Substitutions in a minibinder against a C-type lectin domain-containing protein

Target sequence: FADSTCPGCPDQWLGYRSSCYFFSKMKKDWSSSQDSCSAEGSHLLVISDASKMDLFKQMYTDTYWIGLRNKNGTAWTWEDGSKLNNTKVLSNSPVQHCGVLVKGVLQASSCEVPLPWICEKSLK

Starting binder sequence: GLTEEEKKERRKDFEEYIAAGISAIELSTQYAISLKKEFLEKAKAGAPIEEVEDTLRRLERFSAHIAIFEKQLVKLMREFLEFLKKYG

Computed backbone of the complex, before any changes:
């Protein structure tokens, strides 16, 4: 990032291009994590763009909840309705319905597991 | 038969999916341990019996999910073993 306090981003949020990102220190289940982002006028991270995926691939070793779900056990979708395109989600079980980010890899986890999360909101 | 490049790609896929499965089981097991500790803490503290029972019910449900994760991962590991026997 060129500036961690980019104009328009709240304190403690990191700016990149036209978005602000918050990396929680707390751990919550997926649903509570999404509620936490909504309370800040944001949403769990959506990565539907290859350059955005490359950005997050290199940033952290920790596991984070993101705005990715497989509600019906049939398909993974971003919470904003964006499609995954050719991006794969590493899943070993039909009962893992929530998406996590680990070093740029999309993985499945049980939605009840407490994890840190990433919120995103647009400056636009 | 698979080409050498196809064998490389298939091996990499197996390795990635197995590693992700191990990670998911680790996270799930850590959470199940926390529920077991929560049950014991509540029982020792004399919490209302309904709260103690609720913690156990949550653990029972989640343990059933872990059993599914374990079964699916072992199935994948067996598939990788068959791949290794054939191409390895």
């Amino acid at each position: 990032f060129a500036d961690s306090t980019c104009p328009g981003c709240p304190d403690q949020w990191l700016g990149y291009r036209s978005s602000c990102y918050f990396f929680s220190k707390m751990k919550k289940d997926w649903s509570s994590s999404q509620d936490s982002c909504s309370a800040e006028g944001s949403h769990l991270l959506v990565i539907s763009d290859a350059s955005k995926m490359d950005l997050f691939k290199q940033m952290y070793t920790d596991t984070y909840w993101i705005g990715l779900r497989n509600k019906n056990g049939t398909a993974w979708t971003w919470e904003d309705g964006s499609k995954l395109n050719n991006t794969k989600v590493l899943s070993n079980s039909p009962v893992q319905h929530c998406g996590v980010l680990v070093k740029g890899v999309l993985q499945a986890s049980s939605c009840e597991v407490p994890l840190p999360w990433i919120c995103e909101k647009s400056l636009k | 038969g698979l080409t050498e490049e196809e064998k490389k790609e298939r091996r990499k896929d197996f390795e990635e999916y197995i590693a992700a499965g191990i990670s998911a089981i680790e996270l799930s097991t850590q959470y199940a341990i926390s529920l077991k500790k929560e049950f014991l803490e509540k029982a020792k503290a004399g919490a209302p019996i309904e709260e103690v029972e609720d913690t156990l019910r949550r653990l029972e449900r989640f343990s059933a999910h872990i059993a599914i994760f374990e079964k699916q991962l072992v199935k994948l590991m067996r598939e990788f073993l068959e791949f290794l026997k054939k191409y390895g």

The site on the target, a C-type lectin domain-containing protein, consisted mainly of a loop from Lys88 to Gln96 and a stretch of strand and loop from Gln107 to Leu115. The 88-residue binder laid two helices across it. Helix 1 ran past target Lys88, Leu90 and Gln107 toward Pro114 and Leu115, while helix 2 faced target Ser93, Val95, Gln96, Ser110 and Glu112.

All structures and effects here were computed by predicting complexes and comparing their interfaces, and none was measured. Each mutant was made from the best design so far and compared with it, and substitutions were carried forward only where stated.

1. Ala20→Leu + Ile68→Gln changed one residue in each helix. Ala20 had rested against target Leu90 and Gln107, and Ile68 against target Val95. The pair was predicted to be severely damaging. The binder could no longer be placed reliably on the target. Leucine may have crowded a tight spot, or glutamine may have spoiled a nonpolar contact, but the two effects could not be separated.

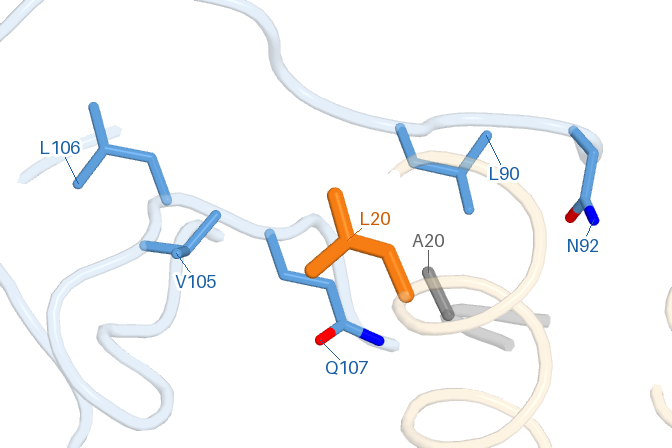
Ala20→Leu near target Leu90, Asn92 and Gln107, with the old side chain in gray, the new one in orange and target residues in blue. These views use one predicted model apiece and draw its polar contacts as dashes; only those that persist from model to model count as bonds in the text.

2. Ile68→Ser + Phe69→Asp made two neighbors in helix 2 polar. Ile68 had touched target Val95, and Phe69 had covered target Ser93, Val95, Gln96 and Ser110. The mutant scored far above the start and became the best design so far. Asp69 formed hydrogen bonds with target Ser93 and Gln96, whereas Ser68 only grazed target Pro94. Binder His65 gained contact with target Val95, and binder Tyr17 lost a backbone hydrogen bond with target Asn92. A carboxylate plausibly suited this polar patch better than a phenyl ring, though this mutant alone could not assign the credit.

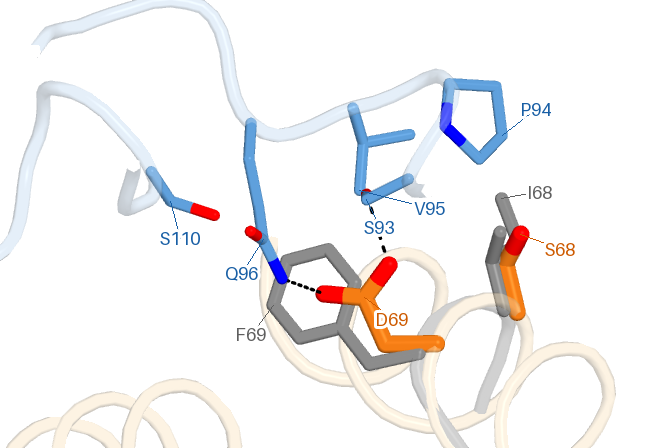
Ile68→Ser + Phe69→Asp beside target Ser93, Pro94, Val95 and Gln96.

3. Glu16→Val + Asp69→Asn removed two negative charges. Glu16 in helix 1 had lain against target Leu90, and Asp69 had hydrogen-bonded to target Ser93 and Gln96. The modelled interaction got much weaker. No dependable arrangement of the complex emerged, so there were no contacts to show which substitution was responsible.

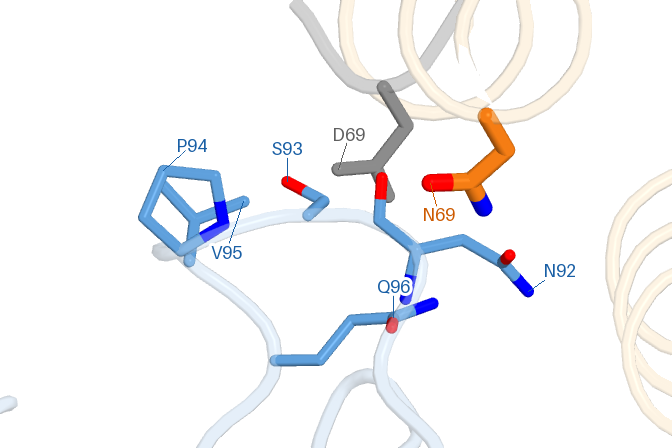
Asp69→Asn with the target loop from Asn92 to Gln96.

4. Ser68→Ile restored the starting residue where serine had only brushed target Pro94. It was computed to be favorable and was kept. Ile68 packed against target Pro94 and Val95, probably covering nonpolar surface that serine was too small and polar to use. The design now differed from the start only by Phe69→Asp, which showed that the aspartate was a predicted gain by itself.

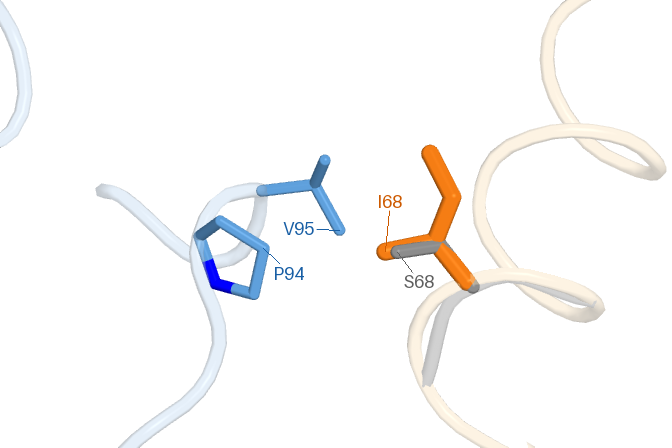
Ser68→Ile next to target Pro94 and Val95.

5. His65→Lys replaced a helix 2 residue that had leaned on target Val95. The substitution was predicted to strengthen binding and was carried forward. Lys65 kept that contact and added a salt bridge with target Glu112. The likely benefit was a long, flexible side chain that could deliver a positive charge to the acidic residue.

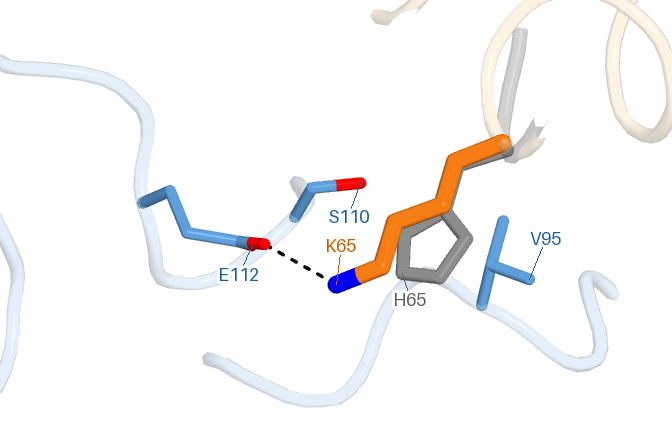
His65→Lys with target Val95, Ser110 and Glu112.

6. Tyr17→Arg + Ala24→Glu put two charges into helix 1. Tyr17 had packed against target Leu90 and Ser91, while Ala24 had sat just within reach of target Gln96 and Ala108. This mutant scored far below the best design so far. Arg17 only skimmed target Leu90 and Asn92, Glu24 met target Gln96, and binder Glu16 came off target Leu90. Poorer coverage of that leucine was one possible cause, and partial burial of the new glutamate another.

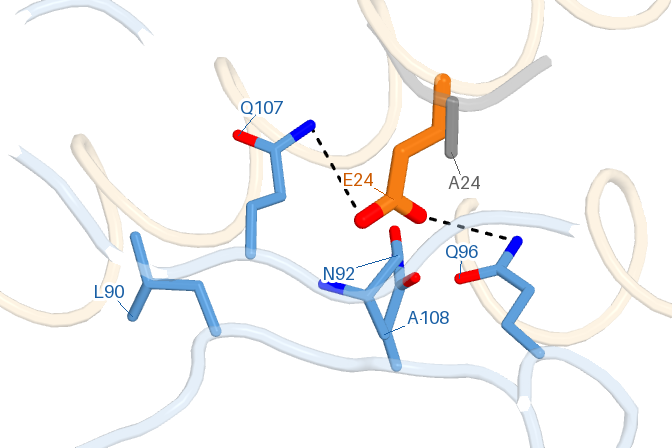
Ala24→Glu among target Gln96, Gln107 and Ala108.

7. Asp69→Pro exchanged the hydrogen-bonding partner of target Ser93 and Gln96. The result was computed to be highly unfavorable. Proline touched both residues and target Val95 but made neither bond. Binder Ser23 and Gln72 gained hydrogen bonds to target Gln107 and Ser93, respectively, while binder Glu16, Lys65 and Ile68 each lost some packing. The missing aspartate bonds probably mattered, and proline, which lacks a backbone NH, may also have strained helix 2.

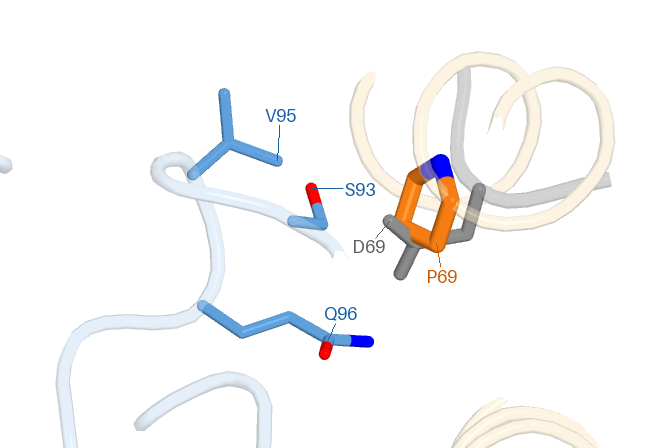
Asp69→Pro facing target Ser93, Val95 and Gln96.

8. Ala19→Pro altered a helix 1 position with no consistent target contact. It was predicted to be tolerated, with essentially no change, and was not kept. Proline likewise stayed clear of the target, which may explain the indifference, although it usually costs a helix some stability.

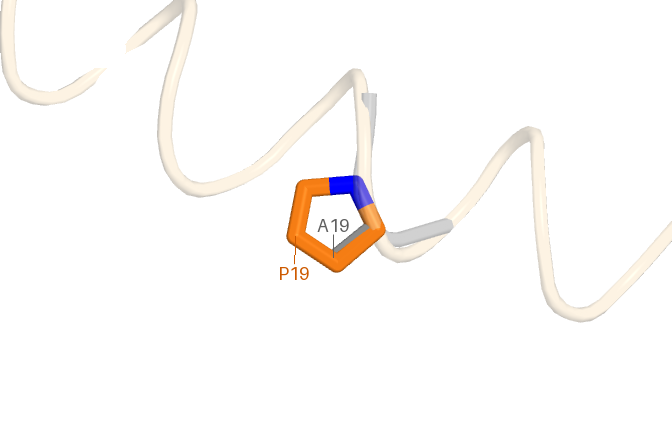
Ala19→Pro, with no target residue near enough to be drawn.

9. Tyr31→Val shortened a helix 1 side chain that had spanned target Glu112, Val113 and Pro114. This was predicted to weaken binding greatly. Valine reached only target Val113, and binder Phe62 lost its contact with target Ser110. The broad tyrosine ring apparently covered this loop in a way that a short, branched side chain could not.

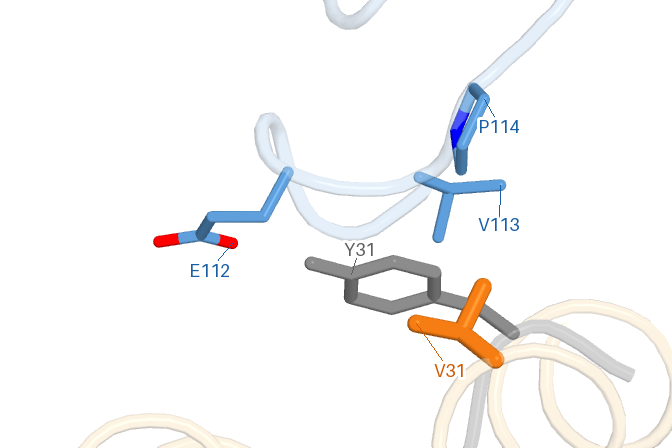
Tyr31→Val beside target Glu112, Val113 and Pro114.

10. Ser28→Pro + Asp69→Glu involved both helices. Ser28 had made glancing contact with target Ser110 and Val113, and Asp69 had bonded to target Ser93 and Gln96. The modelled interaction got far weaker, and the binder's position became uncertain. Proline may have distorted helix 1, or the longer glutamate may have overshot its partners, but neither was tested alone.

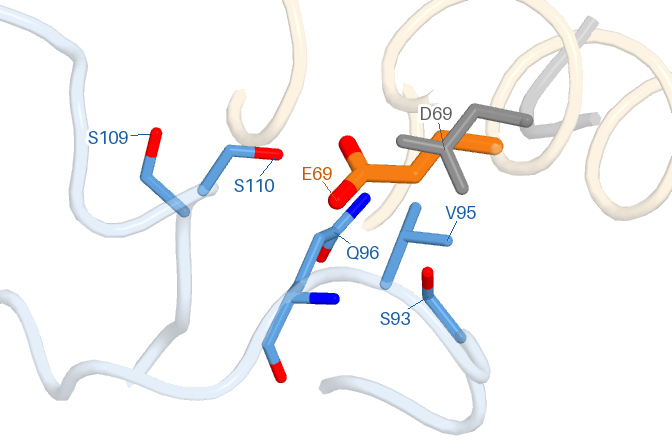
Asp69→Glu, overlaid on the earlier design's pose, near target Ser93, Val95 and Gln96.

11. Ala20→Met lengthened the small residue lying against target Leu90 and Gln107. It was predicted to be strongly damaging. Methionine touched the same residues, and binder Ser23 gained a hydrogen bond to target Gln107. However, binder Glu16 and Tyr17 both lost target Leu90, and Tyr17 also lost target Ser91. The added bulk probably propped this part of the helix away from the loop.

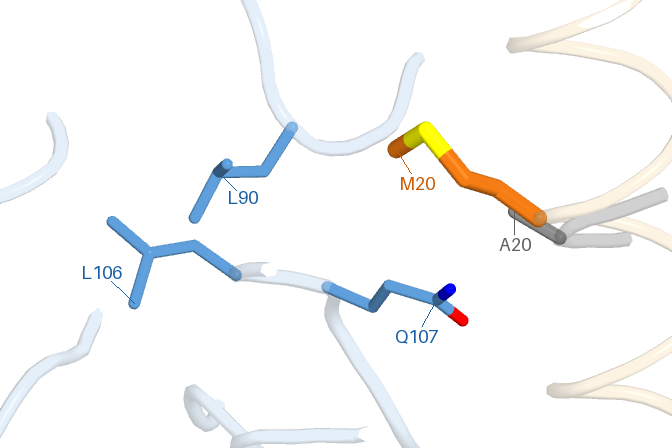
Ala20→Met with target Leu90, Leu106 and Gln107.

12. Tyr31→Trp + Asp69→Val changed the ring over target Glu112, Val113 and Pro114 together with the partner of target Ser93 and Gln96. The pair scored far below the best design so far. Trp31 no longer packed against target Glu112, and Val69 touched target Gln96 without hydrogen bonds. Binder Phe62 and Lys65 lost target Ser110 and Val95, respectively. Either substitution could have caused the drop.

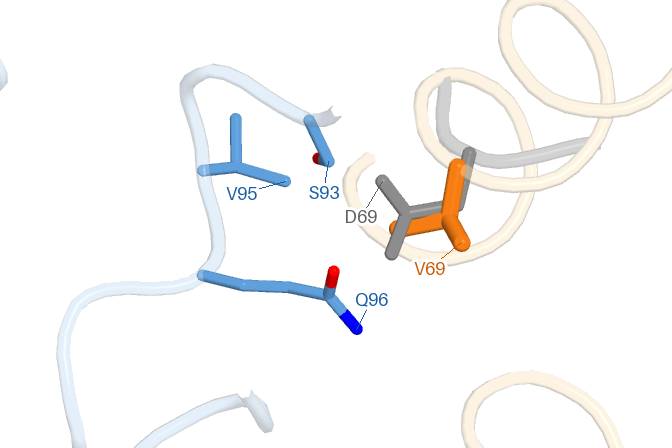
Asp69→Val near target Ser93, Val95 and Gln96.

13. Phe62→Ile + Lys65→His changed adjacent turns of helix 2. Phe62 had lain on target Ser110, Glu112 and Val113, while Lys65 had touched target Val95 and paired with target Glu112. The mutant was predicted to be advantageous, and both substitutions were kept. Ile62 made only faint contacts, but His65 packed against target Val95 and Ser110 and hydrogen-bonded to the serine. Binder Arg61 took over the salt bridge with target Glu112. Removing the phenyl ring may have given these neighbors room to settle.

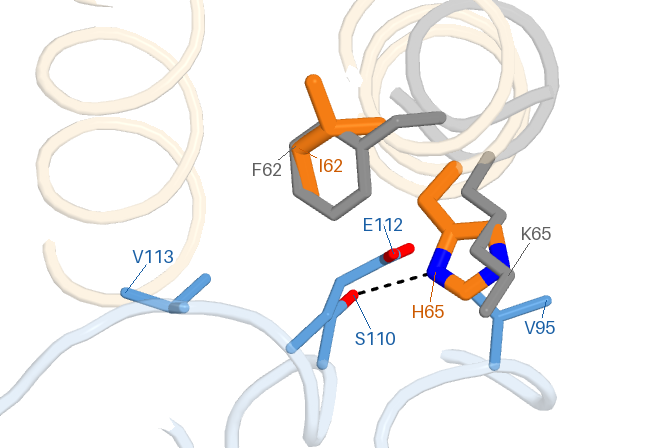
Phe62→Ile + Lys65→His with target Val95, Ser110, Glu112 and Val113.

14. Asp13→Ile replaced the helix 1 residue that had formed a salt bridge with target Lys88. The mutant scored about level with the best design so far, so Asp13 stayed. Isoleucine hardly reached the lysine. The bridge seemingly contributed little, as is common for charge pairs at the exposed rim of an interface.

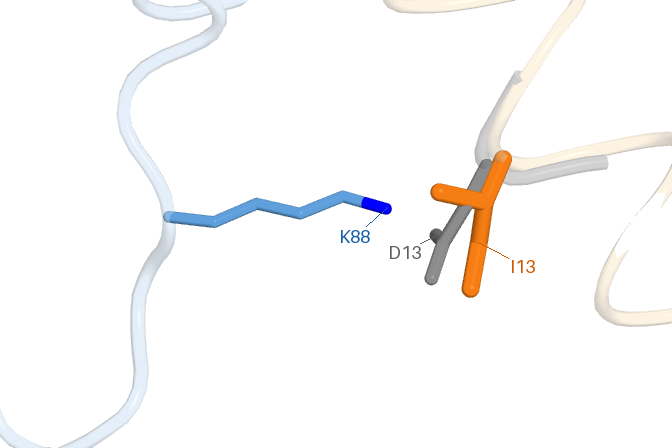
Asp13→Ile opposite target Lys88.

15. Ala24→Leu + Leu27→Tyr enlarged two helix 1 residues. Ala24 had lightly touched target Gln96 and Ala108, and Leu27 had rested on target Leu115. The combination was computed to be very unfavorable. The binder shifted, bringing Leu24 onto target Val102 and Gln107. Tyr27 met target Lys27, Thr63, Leu115 and Pro116 and hydrogen-bonded to target Asp62. Other contacts formed too, but binder Asp13, Glu16 and Tyr17 lost target Lys88, Leu90 and Ser91, respectively. The extra bulk probably forced a poorer overall fit.

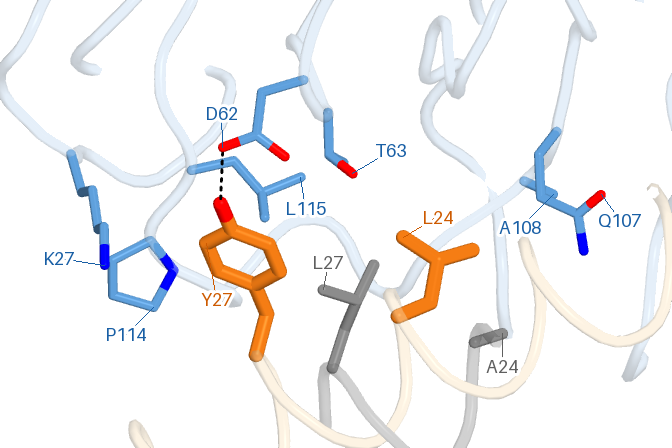
Ala24→Leu + Leu27→Tyr among target Lys27, Asp62, Thr63, Gln107 and Leu115.

16. Ala20→Trp + Ile68→Phe introduced two aromatic rings. Ala20 had contacted target Leu90 and Gln107, and Ile68 target Pro94 and Val95. Binding was predicted to weaken sharply. Trp20 reached target Val102, Gln107 and Ala108, bonding to the alanine's backbone, while Phe68 retained only target Val95. Binder Glu16, Tyr17 and Asp69 lost packing against target Leu90, Ser91 and Gln96, respectively. Crowding at binder position 20 would fit the leucine and methionine mutants too, although Phe68 may have contributed.

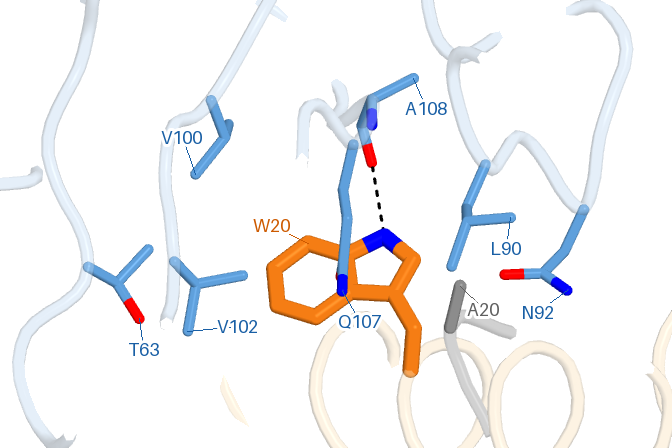
Ala20→Trp with target Leu90, Val102, Gln107 and Ala108.

17. Leu27→Phe placed a ring where leucine had touched target Leu115. The modelled interaction was about as strong as before, and leucine was retained. Phenylalanine kept that contact and extended to target Thr63 and Val102. There seemed to be room for it, but the contacts did not explain why wider packing brought no gain.

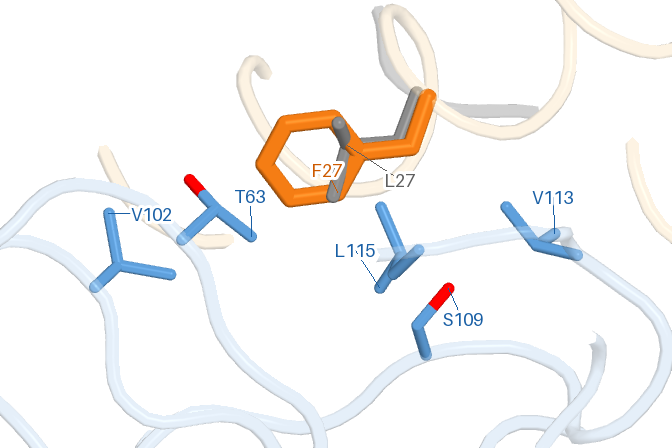
Leu27→Phe near target Thr63, Val102 and Leu115.

18. Glu16→Trp + Ile62→Val enlarged one side chain and trimmed another. Glu16 had lain on target Leu90, and Ile62 had skimmed target Ser110, Glu112 and Val113. The mutant scored below the best design so far. Trp16 still touched target Leu90, whereas Val62 only brushed target Glu112. Binder Tyr17 gained target Asn92, and binder Gln72 lost target Pro94. These modest changes pointed to no single cause.

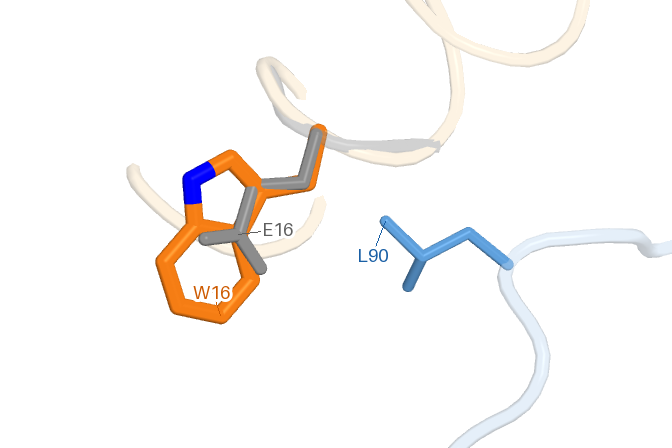
Glu16→Trp beside target Leu90.

19. Gly21→Ser added a small side chain where helix 1 had grazed target Asn92. It was computed to be neutral and was not carried forward. Serine found no lasting partner on the target, suggesting that its hydroxyl added nothing to the interface.

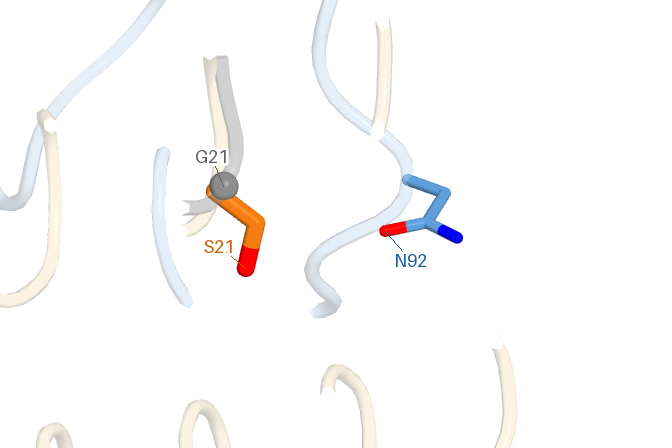
Gly21→Ser near target Asn92.

The best design overall was mutant 13, which scored far above the start and had a confidently predicted interface. Because binder positions 65 and 68 had returned to their starting residues, its net change was Phe62→Ile + Phe69→Asp. It differed from the lower-ranked mutant 4 only at position 62, so isoleucine was favored over phenylalanine there when His65 was present.

Final binder sequence: GLTEEEKKERRKDFEEYIAAGISAIELSTQYAISLKKEFLEKAKAGAPIEEVEDTLRRLERISAHIAIDEKQLVKLMREFLEFLKKYG

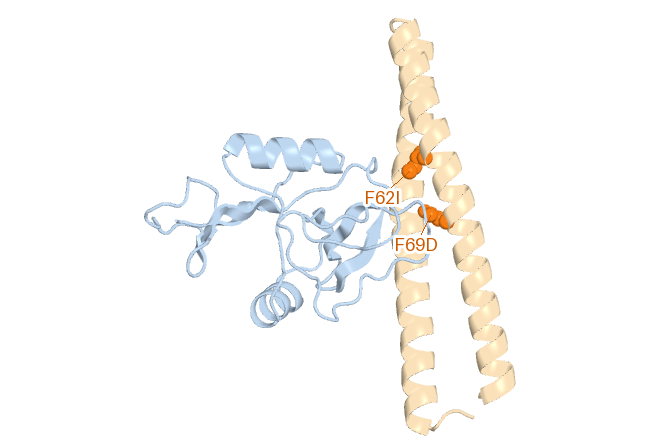
The whole final complex, with the target in pale blue, the binder in pale orange and the side chains from Phe62→Ile + Phe69→Asp as orange spheres.

On binder helix 2, the predictions favored aspartate at 69 to hydrogen-bond with target Ser93 and Gln96, next to a nonpolar isoleucine at 68 over target Pro94 and Val95. They also favored a positive charge near target Glu112. Binder Lys65 could supply it, but the best combination used Arg61, with isoleucine at 62 and His65 bonding to target Ser110.

On helix 1, they favored a small alanine at 20 against target Leu90 and Gln107, and tyrosine at 31 across target Glu112 to Pro114. Binder Glu16 and Tyr17 also covered target Leu90, although neither was varied alone. Binder position 27 accepted leucine or phenylalanine against target Leu115, and the substitutions tried at 13, 19 and 21 made little difference.

The clearest things to avoid in the binder were bulk at 20, a short side chain at 31 and loss of the aspartate's hydrogen bonds at 69. Larger residues at 24 were also disfavored, though only tested in pairs. Added contacts were not predicted to help when they came at the cost of helix 1's fit against the target loop around Leu90.